Target, a bacteriocin from Streptococcus: MIKSNLYKKVYKIVYIIDFSELEQEPLFNNKFQEIGEWFTNSGKRWICSSILSPDDFKSYILKNVKITDGAKIKFFKDYFPISTNSEIEF

Starting nanobody binder, numbered sequentially along its chain: QVKLEESGGGLVQAGGSLRLSCAASGSISGILYIGWFRQAPGKEREFVADINTGSGRAYYADSVKGRFTIYRDNYKNTVYLQMNSLKPEDTAVYYCNALDALRAAQYWGQGTQVTVSS

Backbone model:
């Protein structure tokens, strides 16, 4: 079994979670460490490098962040440095 | 392998302005965010502002919005923090910070003191 593994390992996706529309800062749960490497995990903007797909990442966060208004949470992806498209909302 | 050199700190009266500079050098191709944190005596280090090197989007802590502006010199790997309408509570050591998304690492400068007197 070889090599189509190249596609699996070409890139990680950098995810940015923007909580700026919320009144309060959400609390980071240490369980979130299981889905990626967190560069920023406090305040109203979190940044994580993850192998999860955009849909899986977003679903995980929305299920596990204790926020009553998930519609105010914005999600962005960045394929840095592989793609020149930056901070794409999804 | 990334070096961050800060400058521009000093003593200023309340209501005054200062401009901080952070020059980044070395293996900087992985830097996705570069910006500033600050730490006042007896307090935890806190986020001030940063800029995304791809999109150019600036992000600010609520306490500095409207007073501070972060921007980048595209010909030099230098990020500036223009600090206007300074208050005594802005007194702190200001640290340049760069987030390397490729290496999953952060880099810190040595800090520059900003003192705002009343």
């Amino acid at each position: 079994m070889i090599k189509s593994n190249l596609y699996k390992k070409v890139y990680k996706i950098v995810y940015i979670i923007d909580f700026s529309e919320l009144e309060q800062e959400p609390l980071f749960n240490n369980k979130f460490q299981e889905i990626g490497e967190w560069f920023t995990n406090s305040g109203k903007r979190w940044i994580c490098s993850s192998i999860l797909s955009p849909d899986d990442f977003k679903s995980y966060i929305l299920k596990n962040v204790k926020i009553t208004d998930g519609a105010k949470i914005k999600f962005f992806k960045d394929y840095f440095p592989i793609s020149t498209n930056s901070e794409i909302e999804f | 392998q990334v070096k961050l050199e800060e400058s521009g700190g000093g003593l200023v009266q309340a209501g005054g302005s200062l401009r901080l500079s952070c020059a980044a050098s070395g293996s900087i191709s992985g830097i996705l965010y570069i910006g500033w944190f600050r730490q006042a005596p007896g307090k935890e280090r806190e986020f001030v502002a940063d800029i995304n090197t791809g999109s150019g989007r600036a992000y600010y802590a609520d306490s500095v919005k409207g007073r501070f502006t972060i921007y980048r010199d595209n010909y030099k790997n230098t990020v500036y923090l223009q600090m206007n309408s300074l208050k005594p509570e802005d007194t702190a050591v200001y640290y340049c910070n760069a987030l390397d998304a490729l290496r999953a690492a952060q880099y810190w400068g040595q800090g520059t003191q900003v003192t705002v007197s009343s």

All structures and outcomes described here are predicted by a model, and none has been measured in an experiment.

## Trial 1: position 59

The binder's Tyr59, in CDR2, lies against target Arg45 and hydrogen-bonds to the backbone of Lys44. What does Tyr59Trp do?

Prediction: The mutation is expected to help, and it enters the baseline, the best design so far. Trp59 gives up the hydrogen bond but covers both Arg45 and Asp18, while binder Arg57 gains a salt bridge to Asp18. The broader ring probably fits this surface more fully.

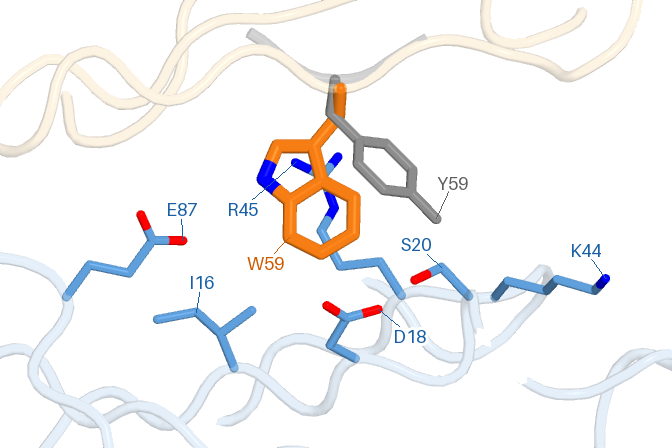
Tyr59Trp near target Asp18, Lys44 and Arg45, with the old side chain gray, the new one orange and target residues blue. Here and below, any dashes link polar atoms that lie close in one sampled model; a bond that most other predictions lack is treated as absent in the text.

## Trial 2: position 101

In CDR3, Ala101 rests on target Phe80. How does Ala101Ser compare?

Prediction: The score is about level, so the baseline keeps alanine. Serine only grazes target Val14, Phe39 and Phe80. It seems small enough to fit, but its hydroxyl finds no partner among these nonpolar groups.

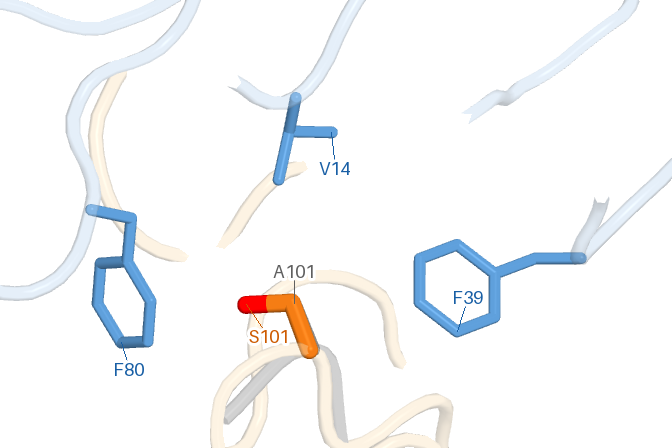
Ala101Ser with target Val14, Phe39 and Phe80.

## Trial 3: position 104

Ala104, also in CDR3, sits against target Phe39. What follows from Ala104Ser?

Prediction: This is computed to be favorable and is carried forward. Ser104 hydrogen-bonds to target Lys12 and Glu37. The hydroxyl likely pays off because charged partners are within reach.

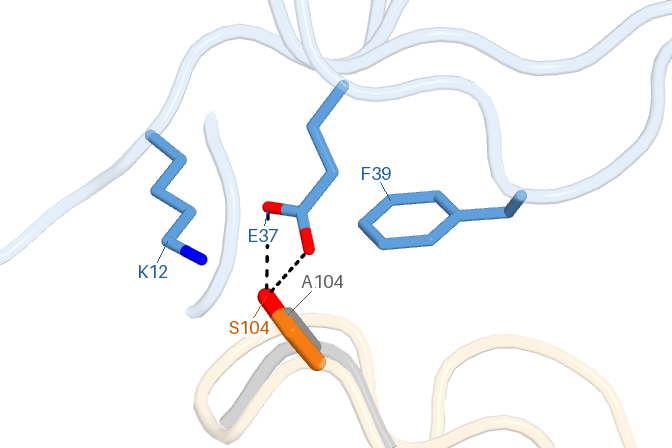
Ala104Ser with target Lys12, Glu37 and Phe39.

## Trial 4: position 59

Trp59 covers target Asp18 and Arg45. With Ser104 in place, what does the reversal Trp59Tyr do?

Prediction: It is inferior by the score, and tryptophan stays. Tyrosine still meets Arg45 and hydrogen-bonds to target Glu87, but leaves Asp18. Broad coverage appears to be worth more here than a hydroxyl's bond.

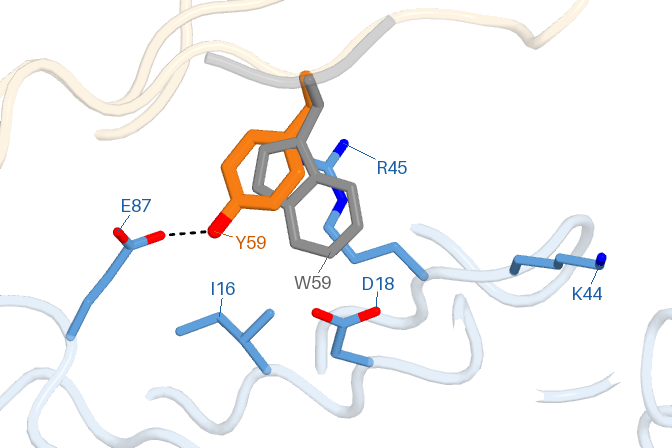
Trp59Tyr with target Asp18, Arg45 and Glu87.

## Trial 5: positions 30 and 33

In CDR1, Gly30 brushes target Phe80, while Tyr33 contacts Arg45 and Ile47 and hydrogen-bonds to Glu87. How do Gly30Ser and Tyr33Phe fare together?

Prediction: The pair is superior by the score, and both join the baseline. Ser30 only skims Phe80 and Ile82, while Phe33 settles against target Ile16 and Ile47. Binder Asn52 gains a hydrogen bond to Glu87, and Leu32 trades Phe80 for Ile82. A nonpolar ring plausibly suits the isoleucines, though neither mutation can be credited alone.

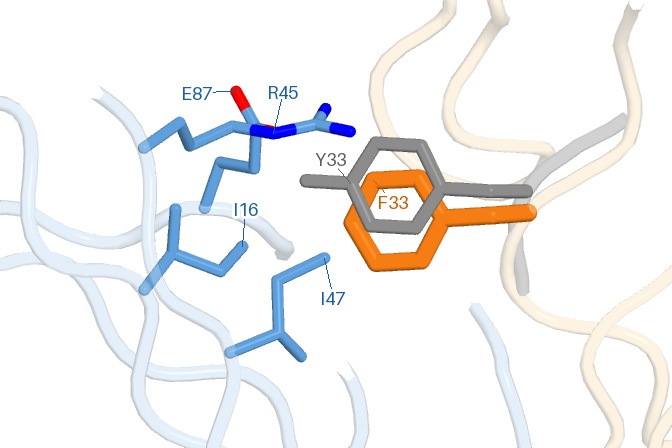
Tyr33Phe with target Ile16, Arg45, Ile47 and Glu87.

## Trial 6: positions 52 and 59

In CDR2, Asn52 hydrogen-bonds to target Asp78 and Glu87, and Trp59 now spans Asp18, Ser20 and Arg45. What comes of Asn52Lys with Trp59Tyr?

Prediction: The combination is expected to hurt greatly and is dropped. Lys52 forms salt bridges with Asp78 and Glu87, yet Tyr59 keeps only Arg45, and binder Ser55 loses target Ser86 and Glu87. Trp59Tyr was already unfavorable alone, and the long lysine may add to the cost by displacing its neighbors.

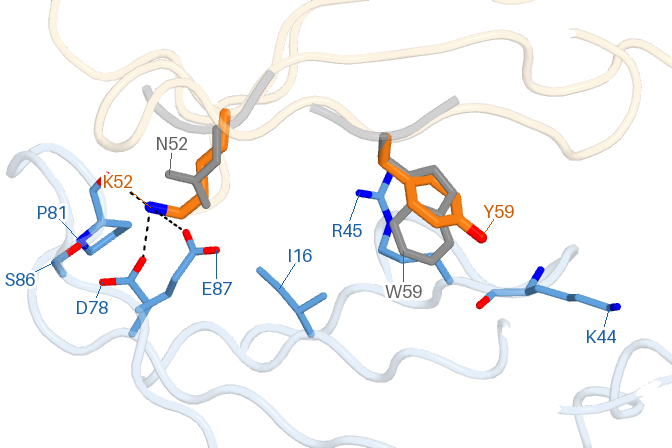
Asn52Lys and Trp59Tyr with target Arg45, Asp78, Ser86 and Glu87.

## Trial 7: position 104

Ser104 currently hydrogen-bonds to target Glu37. What happens on going back with Ser104Ala?

Prediction: The reversal is far inferior by the score, so serine remains. Alanine makes only faint contact with target Lys12, Glu37, Phe39 and Ser49, and binder Ala101 loses Phe39. The hydroxyl probably helps hold CDR3 in position.

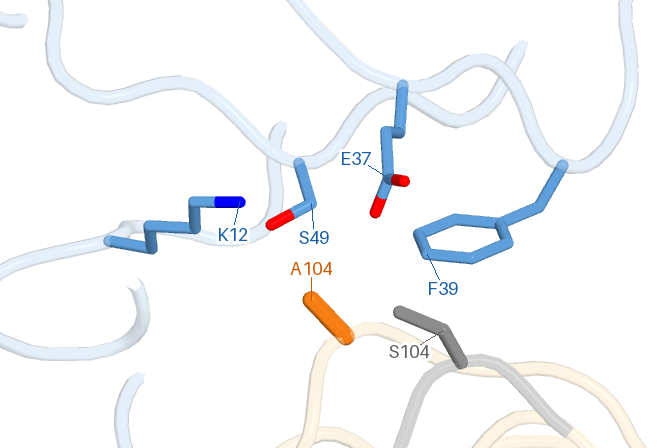
Ser104Ala with target Lys12, Glu37, Phe39 and Ser49.

## Trial 8: positions 55 and 106

Ser55 in CDR2 has a backbone hydrogen bond with target Ser86 and leans on Glu87, while Gln106 in CDR3 hardly reaches Phe39. What do Ser55Leu and Gln106Phe do?

Prediction: Together they are computed to be strongly unfavorable, and neither is kept. Leu55 touches Ser86 without the hydrogen bond, and Phe106 meets Phe39. Binder Leu32 and Asn52 both lose target Asp78. Bulk at 55 may disturb the fit, but the two effects cannot be separated.

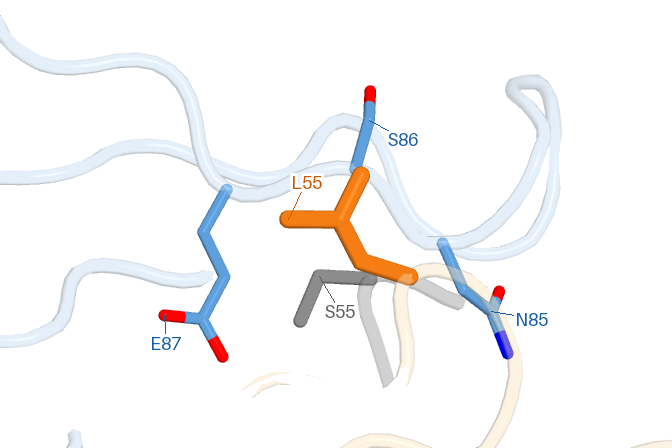
Ser55Leu with target Asn85, Ser86 and Glu87.

## Trial 9: positions 29 and 102

Ser29 in CDR1 grazes target Ile82. Leu102 in CDR3 rests on Phe80, and its backbone hydrogen-bonds to Lys12. How does Ser29Glu plus Leu102Ile compare?

Prediction: This pair is expected to hurt, so the baseline stands. Glu29 remains at the fringe, and Ile102 keeps Phe80 but loses the bond to Lys12. Isoleucine's branch next to the backbone may reshape the loop, although the added charge could also matter.

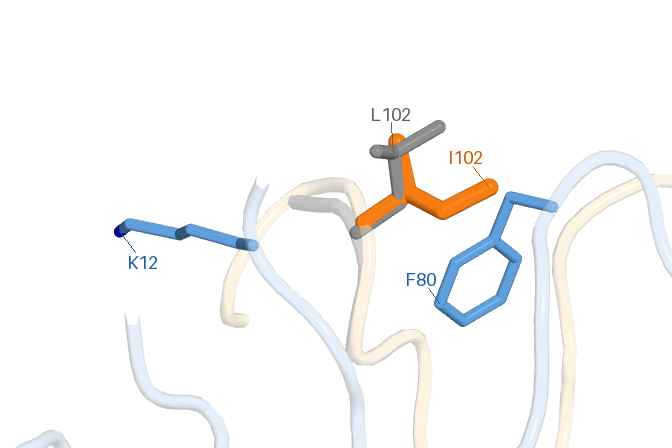
Leu102Ile with target Lys12 and Phe80.

## Trial 10: position 33

Phe33 lies against target Ile16 and Ile47. What is the effect of Phe33Pro?

Prediction: It is computed to be highly unfavorable and is discarded. The model cannot place the binder with confidence, so contacts offer no explanation. Proline removes the aromatic ring and restricts the backbone, and either could be responsible.

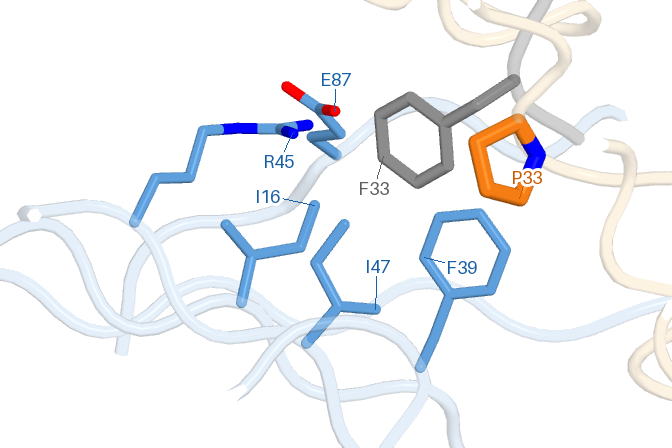
Phe33Pro with target Ile16, Phe39, Arg45 and Ile47.

## Trial 11: position 33

What if Phe33Ile puts a branched hydrophobic side chain against the same target residues, Ile16 and Ile47?

Prediction: By the score it is much inferior, and phenylalanine stays. Ile33 loses Ile16 and scarcely reaches Arg45 and Ile47, while binder Ala101 and Leu102 lose Phe39 and Phe80, respectively. The site seems to need a ring's reach and shape as well as nonpolar character.

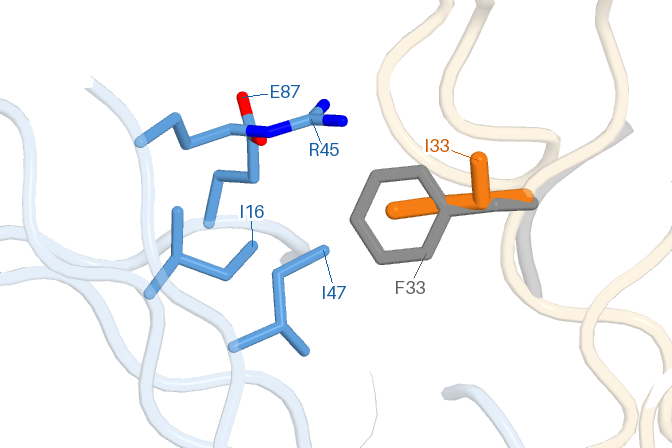
Phe33Ile with target Ile16, Arg45 and Ile47.

## Trial 12: position 53

Thr53 in CDR2 makes only slight contact with target Ile82. Does Thr53Ser matter?

Prediction: The mutation is computed to be roughly neutral, and threonine is retained. Ser53 sits more firmly against Ile82, which suggests that this contact contributes little.

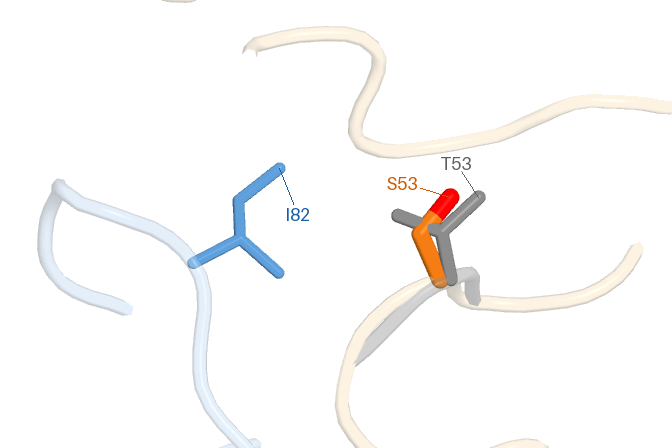
Thr53Ser with target Ile82.

## Trial 13: position 58

Ala58 in CDR2 has no consistent contact with the target. What does Ala58Arg bring?

Prediction: It is expected to hurt badly and is not adopted. Arg58 finds no steady partner either. Binder Asp62 gains a salt bridge to target Lys44, but Ala101 loses Phe39 and Phe80, and Ser104 loses Glu37. The effect looks indirect, and the contacts do not show how it reaches CDR3.

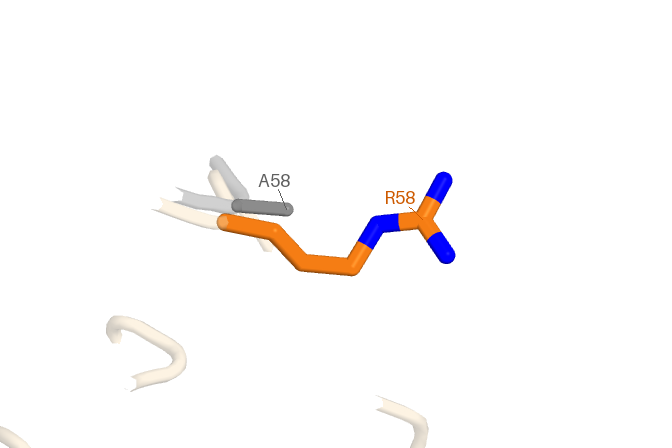
Ala58Arg, with no target residue near enough to be drawn.

## Trial 14: positions 55 and 102

Ser55 meets target Ser86 and Glu87, and Leu102 meets Lys12 and Phe80. How do Ser55Tyr and Leu102Ser fare?

Prediction: The pair is far inferior by the score, leaving the baseline unchanged. Both backbone hydrogen bonds disappear, with Tyr55 merely resting on Ser86 and Ser102 moving to target Pro81. Binder Leu32 and Asn52 lose Asp78, as in the trial with Leu55. That repetition points to crowding at 55, though losing the leucine may also be costly.

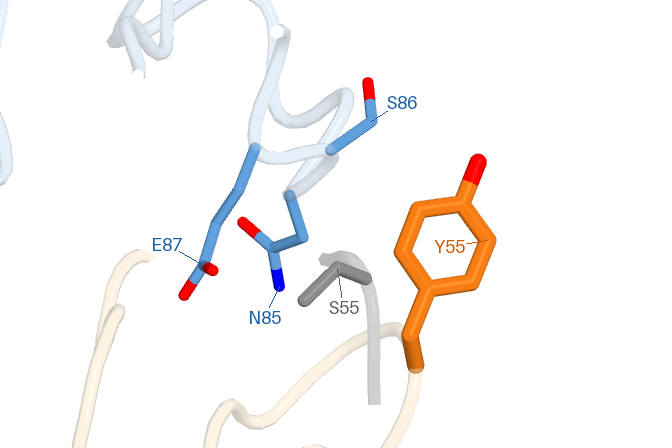
Ser55Tyr with target Asn85, Ser86 and Glu87.

## Trial 15: position 101

Ala101 now nestles against target Phe39 and Phe80, with its backbone hydrogen-bonded to Lys12. What does Ala101Arg do?

Prediction: The outcome is computed to be very unfavorable, so alanine stays. Arg101 keeps Phe80 and forms a salt bridge with target Asp78, but the binder shifts, and its Asn52 loses that same aspartate. A site that accepts alanine or serine probably lacks room for arginine.

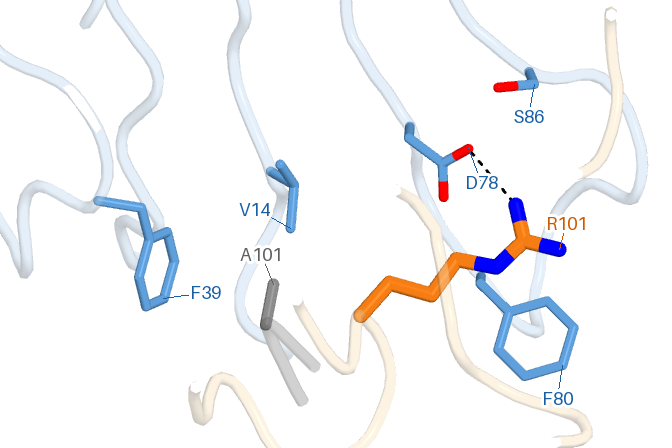
Ala101Arg with target Val14, Phe39, Asp78 and Phe80.

## Trial 16: position 52

Asn52 hydrogen-bonds to target Asp78 and Glu87. How does Asn52Tyr compare?

Prediction: This mutation is expected to hurt substantially and is set aside. Tyr52 touches both acids but hydrogen-bonds only to Asp78. Binder Leu32 loses Asp78 and Ile82, and Ser55 loses its bond to Ser86. The ring likely crowds a space that suits compact asparagine.

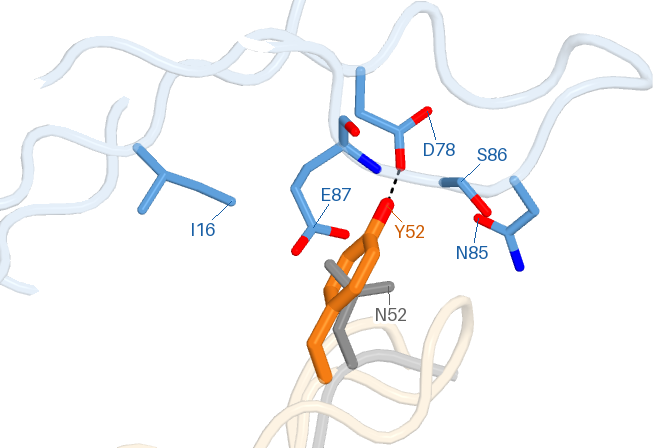
Asn52Tyr with target Asp78, Ser86 and Glu87.

## Trial 17: positions 33 and 52

Phe33 contacts target Ile16 and Ile47, and Asn52 links Asp78 and Glu87. What results from Phe33Ile with Asn52Arg?

Prediction: The design is greatly inferior by the score, and neither mutation is kept. No reliable binding arrangement emerges. Phe33Ile was already very unfavorable alone, so the arginine's share is unknown.

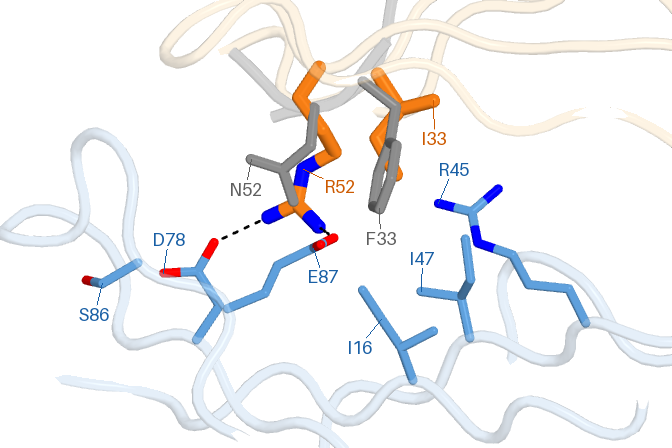
Asn52Arg and Phe33Ile with target Ile16, Ile47, Asp78 and Glu87.

## What the predictions favor

The best design is the baseline from trial 5, carrying Gly30Ser, Tyr33Phe, Tyr59Trp and Ala104Ser. It is far superior to the start by the score, and its interface is modelled with confidence.

Final sequence: QVKLEESGGGLVQAGGSLRLSCAASGSISSILFIGWFRQAPGKEREFVADINTGSGRAWYADSVKGRFTIYRDNYKNTVYLQMNSLKPEDTAVYYCNALDALRSAQYWGQGTQVTVSS

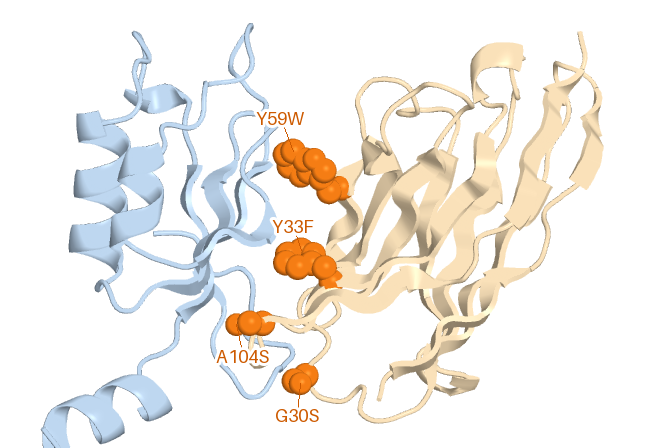
The final complex, with the target pale blue, the binder pale orange and the side chains that differ from the start as orange spheres.

On the target's nonpolar surface, the predictions favor an aromatic ring at binder position 33 against Ile16 and Ile47, and a small residue at 101 beside Phe39 and Phe80. Binder leucines complete this patch: Leu32 on Val14 and Ile82, Leu99 on Phe39, and Leu102 on Phe80. Tryptophan is preferred to tyrosine at 59, across target Asp18, Ser20 and Arg45.

The target's polar groups appear to want compact hydrogen-bonding partners: Ser104 for Glu37, Asn52 for Asp78 and Glu87, and Ser55 for Ser86. The backbone at 101 and 102 engages target Lys12. Binder Asp50 pairs with Arg45, and Arg57 with Asp18 and Glu87, though neither was varied.

The predictions argue against removing the ring at 33 or the hydroxyl at 104, against arginine at 58, and against bulk at 52, 101 and probably 55. A new salt bridge is not expected to make up for disturbing the surrounding fit.